A phenylalanine on one of the target's helices was the most distinctive residue of this site, the only aromatic ring in a patch of leucines and alanines edged by polar side chains. The target is a putative Xre family DNA-binding protein from Gordonia, possibly just one domain of it.

Target sequence: MPDRVRGSLEWDTYAFSFGHRLATVRRERGLSQEALAFASGMHRNQVSNLERGVSNREPGISDPLLSTVYRLARALNVPPSYLLPDIDQAVQERSPEQGRMSRSRG

The starting design, an 85-residue minibinder: SRRMRLKRRLRRLTKRFIAVNVKKGPNKVKKEVKEIKVVLKELIKDFGDKKAKKALKQVKKVEKGSKNAKELQNELFDLLIRVLQ

Backbone model:
Amino acid sequence: MPDRVRGSLEWDTYAFSFGHRLATVRRERGLSQEALAFASGMHRNQVSNLERGVSNREPGISDPLLSTVYRLARALNVPPSYLLPDIDQAVQERSPEQGRMSRSRG
Amino acid sequence: SRRMRLKRRLRRLTKRFIAVNVKKGPNKVKKEVKEIKVVLKELIKDFGDKKAKKALKQVKKVEKGSKNAKELQNELFDLLIRVLQ
């Protein structure tokens, strides 16, 4: 497991966008974070952390397992692609900190 | 124990209630609500469960069929989860 992928600038953006998409769909379904956690078989704290893009593990940025994404999608009755940012874009190379991500075109 | 068996049944029913609400909408959950009501009444009758009493009051609001059905059901989800904790 590559330790540094989750702390890269590109990864932070994916993690935060995933969290925003998750919260949006959850609110559309009228589910509290606790109800979604219950329906998807996970802790409420895990749902809260995912929506904020954070993790209790280093480097502090969320990185859900693929199975977690599918469990959330099933509980919310959406395709998993609804929760994933930029699914039709080329994944960019990891950049140095700050200021370089926008130069690539997909 | 019988209390644990009732709570396991309530857990399964609550998962199904949320799933049907999400997939089919708040107007398609009458069967699930009735089954939940039965279990809540048994928890109250046999164990005096105070959280089940609170959830049963919310069930009765849901059964009245007000135009706020979605909001009433969402509140019921959280109350049911508290019974299960």
């Amino acid at each position: 497991m590559p330790d540094r992928v989750r702390g890269s600038l590109e990864w932070d953006t994916y993690a935060f966008s995933f969290g925003h998409r998750l919260a949006t769909v959850r609110r559309e379904r009228g589910l509290s974070q606790e109800a979604l956690a219950f329906a998807s078989g996970m802790h409420r704290n895990q749902v809260s952390n995912l929506e904020r893009g954070v993790s209790n593990r280093e480097p502090g940025i969320s990185d859900p397992l693929l199975s977690t994404v599918y469990r959330l999608a099933r509980a919310l009755n959406v395709p998993p692609s609804y929760l994933l940012p930029d699914i039709d874009q080329a994944v960019q190379e990891r950049s140095p900190e700050q200021g370089r991500m926008s130069r690539s075109r997909g | 124990s019988r209390r644990m068996r009732l709570k396991r049944r309530l857990r399964r029913l609550t998962k199904r209630f949320i799933a049907v609400n999400v997939k089919k909408g708040p107007n398609k959950v009458k069967k699930e609500v009735k089954e939940i009501k039965v279990v809540l009444k048994e928890l109250i009758k046999d164990f005096g469960d105070k959280k089940a009493k609170k959830a049963l009051k919310q069930v009765k609001k849901v059964e009245k069929g007000s135009k706020n059905a979605k909001e009433l059901q969402n509140e019921l989800f959280d109350l049911l989860i508290r019974v299960l904790q």

All structures and binding outcomes here were computed, not measured.

That phenylalanine is target F38. The starting binder surrounded it with R11, T14, K15 and I18 from helix 1, and I81 and L84 from helix 4. Binder I18, V22 and F77 covered target L31, while K70, N74, D78 and Q85 made hydrogen bonds along the edge. Below, target residues are labeled as such, and all others belong to the binder.

## Step 1: R11I+I18Y

R11I+I18Y was computed to be strongly unfavorable relative to the starting design, and gave no reliable pose. Both original residues had packed against target F38, with I18 also touching target L31. A tyrosine may be too bulky for that shared space, although the simultaneous loss of R11 could have contributed.

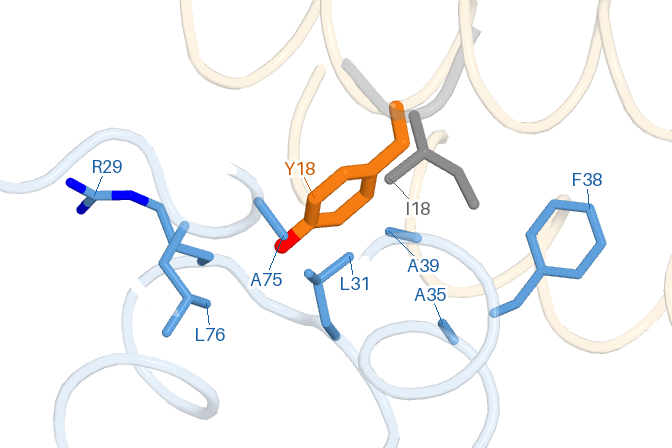
I18Y laid onto the earlier pose near target L31, A35 and F38, with the old side chain gray, the new one orange and target residues blue. The close-ups each come from a single predicted structure, whose polar contacts are dashed; some don't hold up in repeat predictions, and the text doesn't count them.

## Step 2: V29T+I81P

V29T+I81P scored far below the starting design, and the binder could not be placed with confidence. V29, in helix 2, had made no consistent target contact, whereas I81 had rested on target E34, A35 and F38. Proline is the likelier culprit, since it removes a backbone hydrogen bond donor and could distort helix 4.

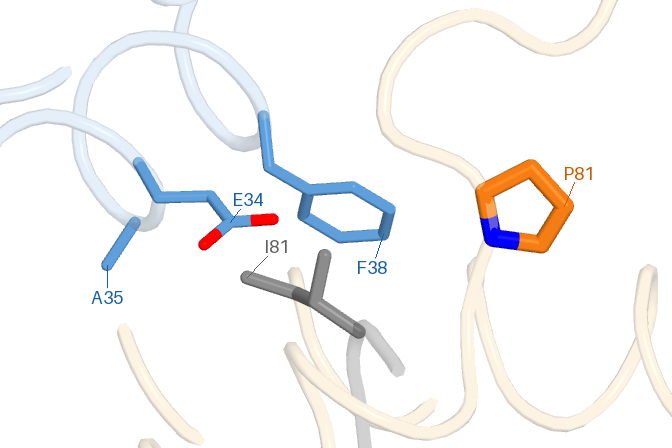
I81P superimposed on the earlier pose, beside target E34, A35 and F38.

## Step 3: I18Q+F77V

The predicted effect of I18Q+F77V was strongly negative, with no dependable complex. I18 and F77 had approached target L31 from different helices, and F77 had also covered target A35. Making one polar and the other smaller probably weakened the hydrophobic center from both sides.

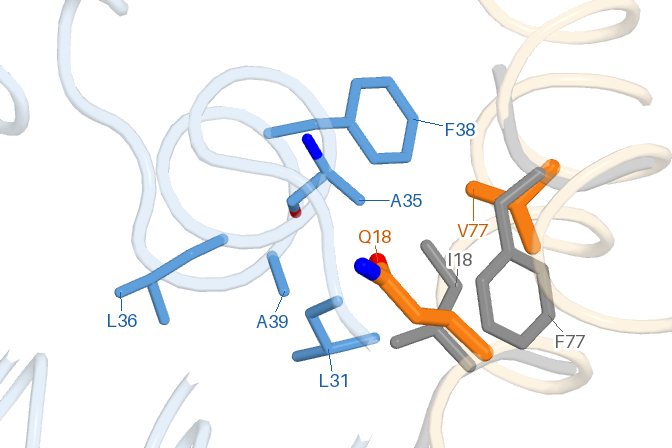
I18Q and F77V laid onto the earlier pose, around target L31, A35 and F38.

## Step 4: F77Y+Q85A

F77Y+Q85A was predicted to be damaging. Y77 still packed on target L31 and A35, but alanine at the binder's C-terminus gave up the hydrogen bond from Q85 to target E34. Elsewhere, I18 reached target A39, while K70 lost its bond to the target E28 backbone, N74 its packing on target G30, and I81 its contact with target A35. The cost may have been spread across helix 4.

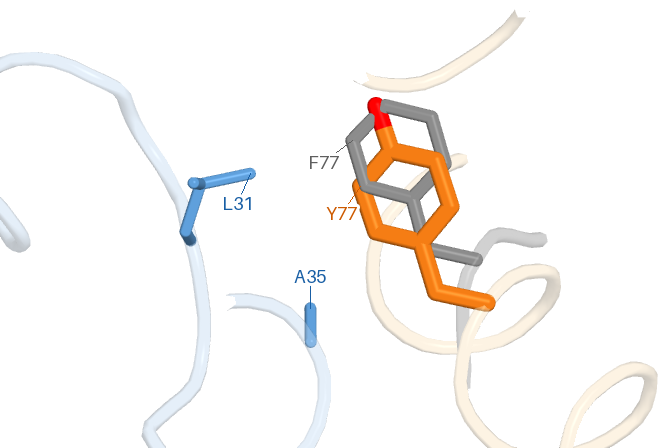
F77Y next to target L31 and A35.

## Step 5: R11K+F77Y

R11K+F77Y scored below the starting design. K11 and Y77 kept the contacts of the residues they replaced. N21 even gained a hydrogen bond to the target R29 backbone, and N74 added one to the target S32 backbone while packing on target L31. The contacts do not explain the decline. F77Y was shared with step 4, so its hydroxyl may be poorly suited to this nonpolar patch.

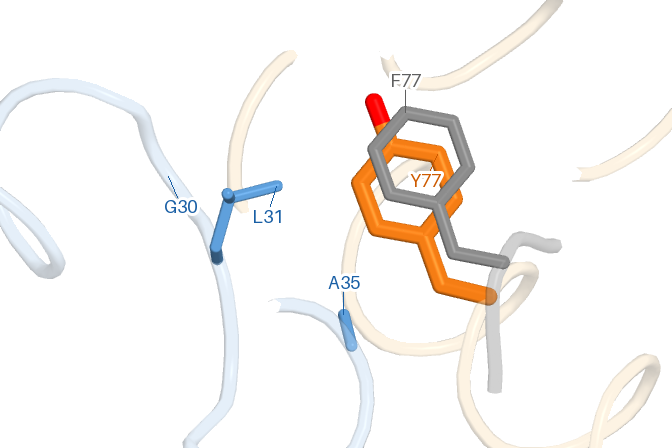
F77Y with target G30, L31 and A35.

## Step 6: N21D+D78I

N21D+D78I was computed to be very unfavorable, leaving the binding pose uncertain. N21, in helix 1, had only grazed target R29, while D78, in helix 4, had hydrogen bonded to target S32. Isoleucine cannot make that bond, and aspartate at 21 brought a charge close to the hydrophobic center. Either could have mattered.

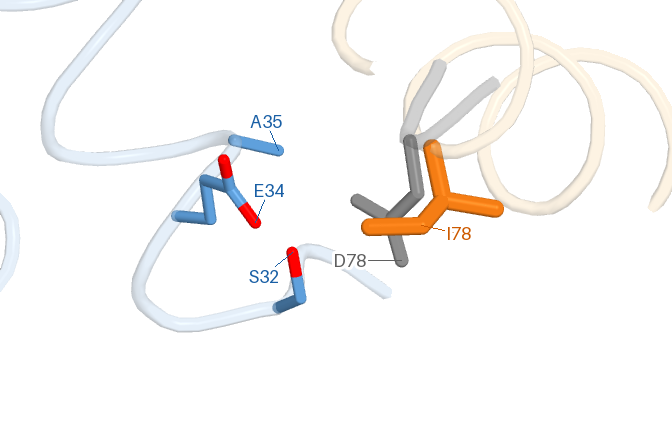
D78I placed on the earlier pose, near target S32, E34 and A35.

## Step 7: I18V+F77Y

I18V+F77Y scored far below the starting design and produced no trustworthy pose. Both positions had packed on target L31. The earlier F77Y variants had retained a pose, which suggests that removing even one carbon from I18 was costly, at least alongside the tyrosine.

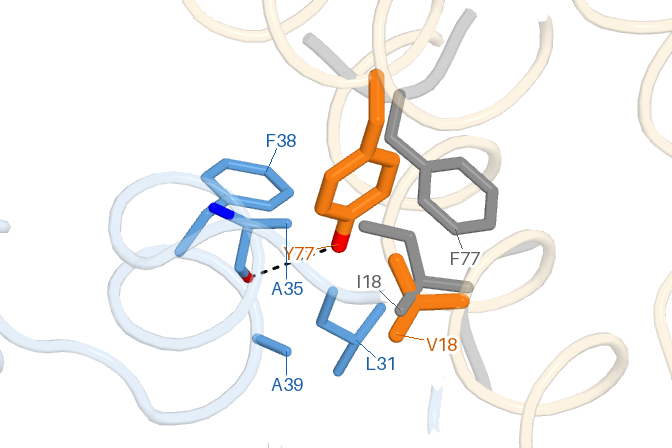
I18V and F77Y around target L31, A35, F38 and A39.

## Step 8: R11H+T14I

For R11H+T14I, the predicted effect was negative. The binder adopted a different pose, in which both positions left target F38. H11 packed on target L9, D12 and F16 and hydrogen bonded to target D12, while I14 lay against target F16. These contacts belonged to another, less favored arrangement, so they say little about fit at the original site.

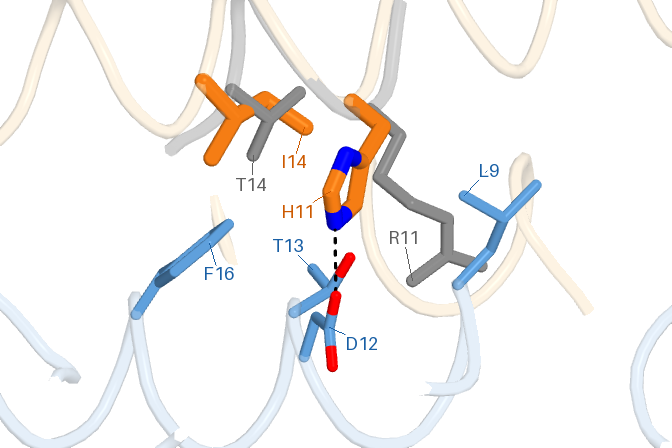
R11H and T14I near target L9, D12, T13 and F16, with the old binder laid onto the new pose.

## Step 9: N21F+L72K

N21F+L72K was predicted to be advantageous and became the best design so far. Where N21 had merely brushed target R29, F21 packed on target G30 and L31, plausibly extending the hydrophobic cover over that loop. Position 72, in helix 4, had no stable target contact as leucine or lysine, though an indirect effect remains possible.

The polar edge also rearranged. N74 gained hydrogen bonds to the backbone and side chain of target S32 but stopped packing on target G30. D78 exchanged its bond to target S32 for packing on target E34, and K70 lost its bond to the target E28 backbone.

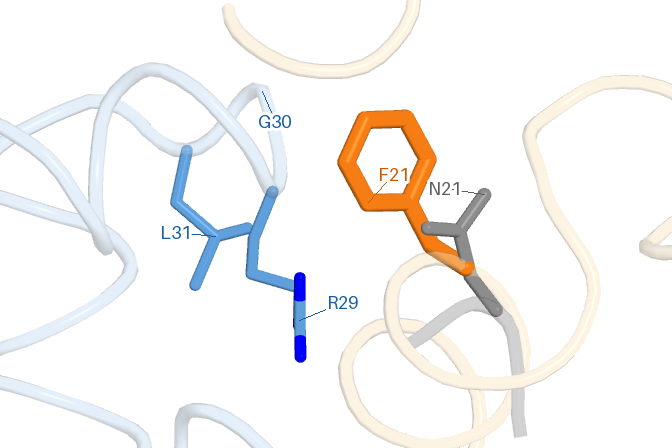
N21F beside target R29, G30 and L31.

## Step 10: I18D+L84I

Added to the step 9 design, I18D+L84I was computed to be strongly unfavorable, and no convincing pose emerged. I18 had been sitting among target L31, A35 and F38, which offer a carboxylate nothing to compensate for leaving water. That probably outweighed the milder mutation at L84, although it too had touched target F38.

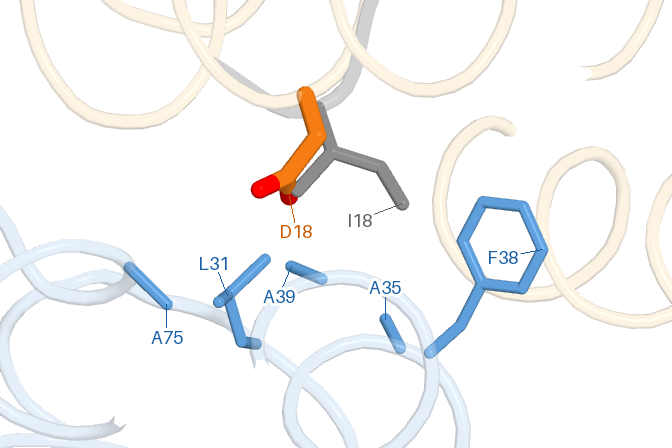
I18D overlaid on the earlier pose, among target L31, A35, F38 and A39.

## Step 11: K64A+N74G

K64A+N74G scored far above the step 9 design and replaced it as the best design so far. Position 64, in helix 3, made no lasting target contact before or after. N74 had hydrogen bonded to target G30 and S32 and packed on target L31 and S32, yet G74 only skimmed target G30.

Meanwhile, K70 recovered its bond to the target E28 backbone and packed on target R29, and V22 reached target N77. F21 lost contact with target G30, as did D78 with target E34. Removing the asparagine side chain may have let helix 4 settle more comfortably against the target loop, but neither mutation was tested alone.

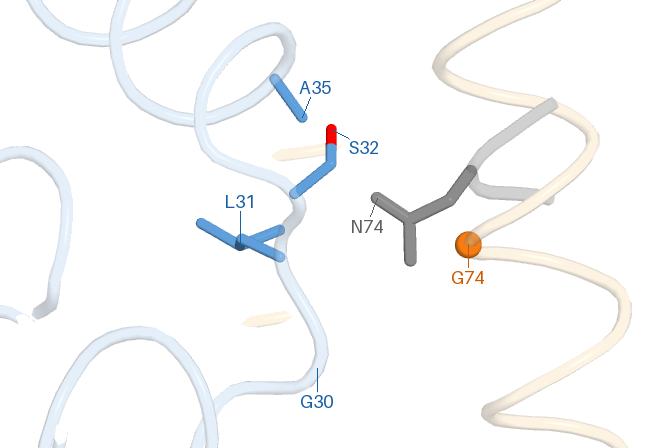
N74G facing target G30, L31, S32 and A35.

## Step 12: T14I+K15L

Against the step 11 design, T14I+K15L was predicted to be damaging. Both new side chains packed on target F38, as the old ones had, so the extra hydrophobicity reached no new partner. F21 lost its packing on target L31 and K70 on target R29, suggesting a small shift that loosened the other end of the interface.

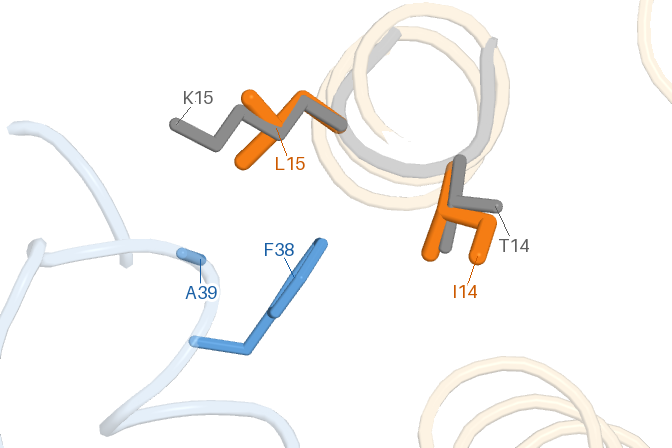
T14I and K15L beside target F38 and A39.

## Step 13: I18V+L84P

The predicted effect of I18V+L84P was sharply negative. I18 had packed on target L31 and F38, but V18 made only glancing contact with target L31 and A39. P84 lost the contact that leucine had made with target F38. F21, K70 and F77 also came away from target L31, R29 and A35 respectively, and D78 sat close to the like charge of target E34. A shorter central side chain and a disturbed helix end probably both contributed.

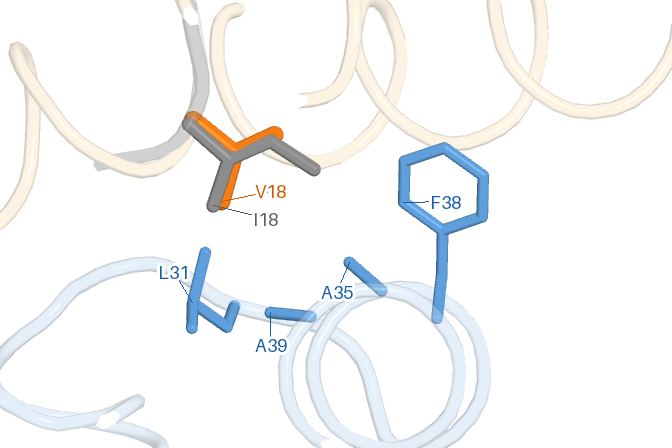
I18V near target L31, A35, F38 and A39.

## Step 14: R11P+K15M

R11P+K15M scored below the best design so far. M15 preserved the packing of K15 on target F38, but P11 hardly reached the ring that R11 had lain against. Losing the arginine's long side chain, or straining helix 1 with proline, could account for the drop.

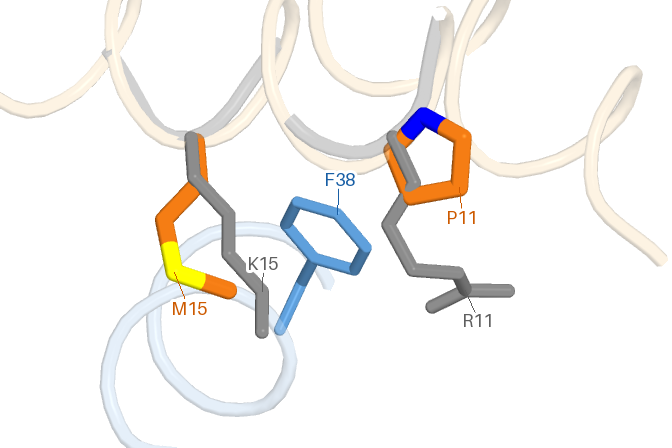
R11P and K15M beside target F38.

## Step 15: V22L+D78E

V22L+D78E, two conservative mutations, was computed to be highly unfavorable. L22 retained the packing on target R29, L31 and L76 but lost target N77. E78 hydrogen bonded to target S32, as D78 did in the best design so far, but its longer side chain put a negative charge near target E34. Repulsion there and a poorer fit at 22 are both plausible causes.

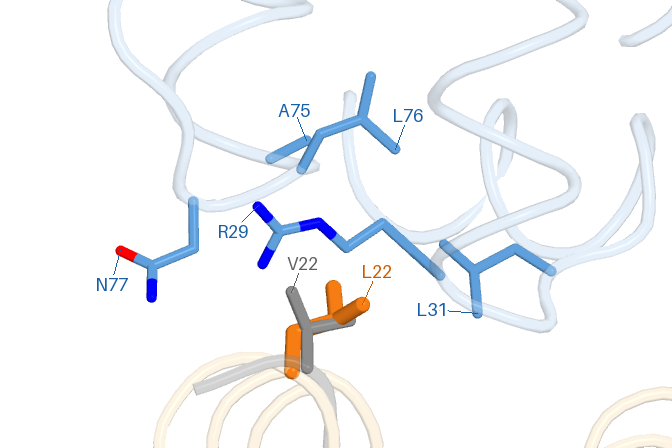
V22L among target R29, L31, A75, L76 and N77.

## Step 16: T14S+K15W

T14S+K15W had a negative predicted effect. Both positions stayed on target F38, and W15 additionally packed on target A39 and hydrogen bonded to its backbone. Those contacts do not account for the result. Serine lacks threonine's methyl group and tryptophan needs considerable room, but their effects could not be separated.

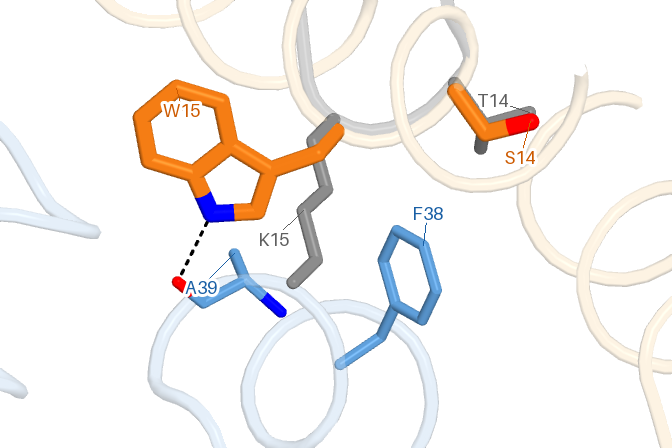
T14S and K15W next to target F38 and A39.

## Step 17: K70E+I81Y

K70E+I81Y was predicted to be severely damaging, with no well-defined pose. K70 had donated a hydrogen bond to the target E28 backbone and packed on target R29. Glutamate cannot donate that bond and might be repelled by target E28. Tyrosine, meanwhile, may have crowded the space that I81 filled against target E34, A35 and F38.

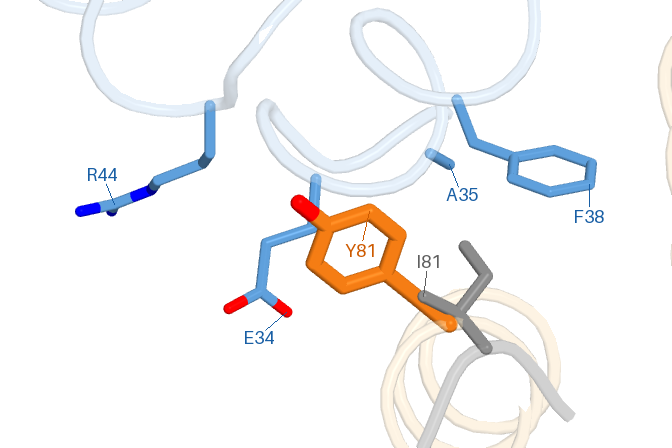
I81Y near target E34, A35, F38 and R44.

## What this target wants from a binder

The best design overall came from step 11 and carried N21F+K64A+L72K+N74G. It scored far above the starting design, with a confidently predicted interface.

Final sequence: SRRMRLKRRLRRLTKRFIAVFVKKGPNKVKKEVKEIKVVLKELIKDFGDKKAKKALKQVKKVEAGSKNAKEKQGELFDLLIRVLQ

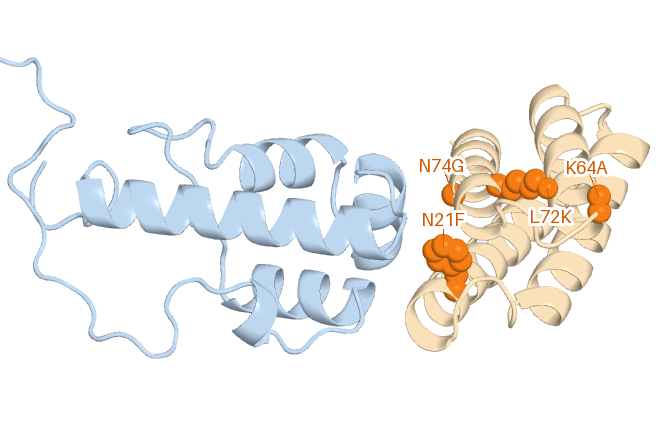
The final complex, with the target pale blue, the binder pale orange and side chains that differ from the start shown as orange spheres.

The predictions favor a closely fitted hydrophobic center over target L31, A35 and F38, though paired mutations make each positional preference an inference. That means isoleucine at binder positions 18 and 81, phenylalanine at 77 and leucine at 84. Every variant that altered I18 scored far lower, whether the replacement was larger, smaller, polar or charged. F21 and a compact V22 extend the cover over target L31, with V22 also reaching target R29, L76 and N77, and K23 touching target N77.

Around target F38, the predictions favor keeping R11, T14 and K15, whose carbon atoms can pack against the ring while their polar groups remain available to water. Along the edge, they favor a donor such as K70 for the target E28 backbone, a short acceptor such as D78 for target S32, and Q85 for target E34. At 74, facing the target loop, they favor glycine over asparagine, at least together with K64A.

The computed results argue against prolines in the contacting helices, tyrosine at 18, 77 or 81, charge in the hydrophobic center, and a longer acidic side chain near target E34. Extra contacts alone were a poor guide, since the largest predicted gain came in a step that removed a hydrogen-bonding side chain.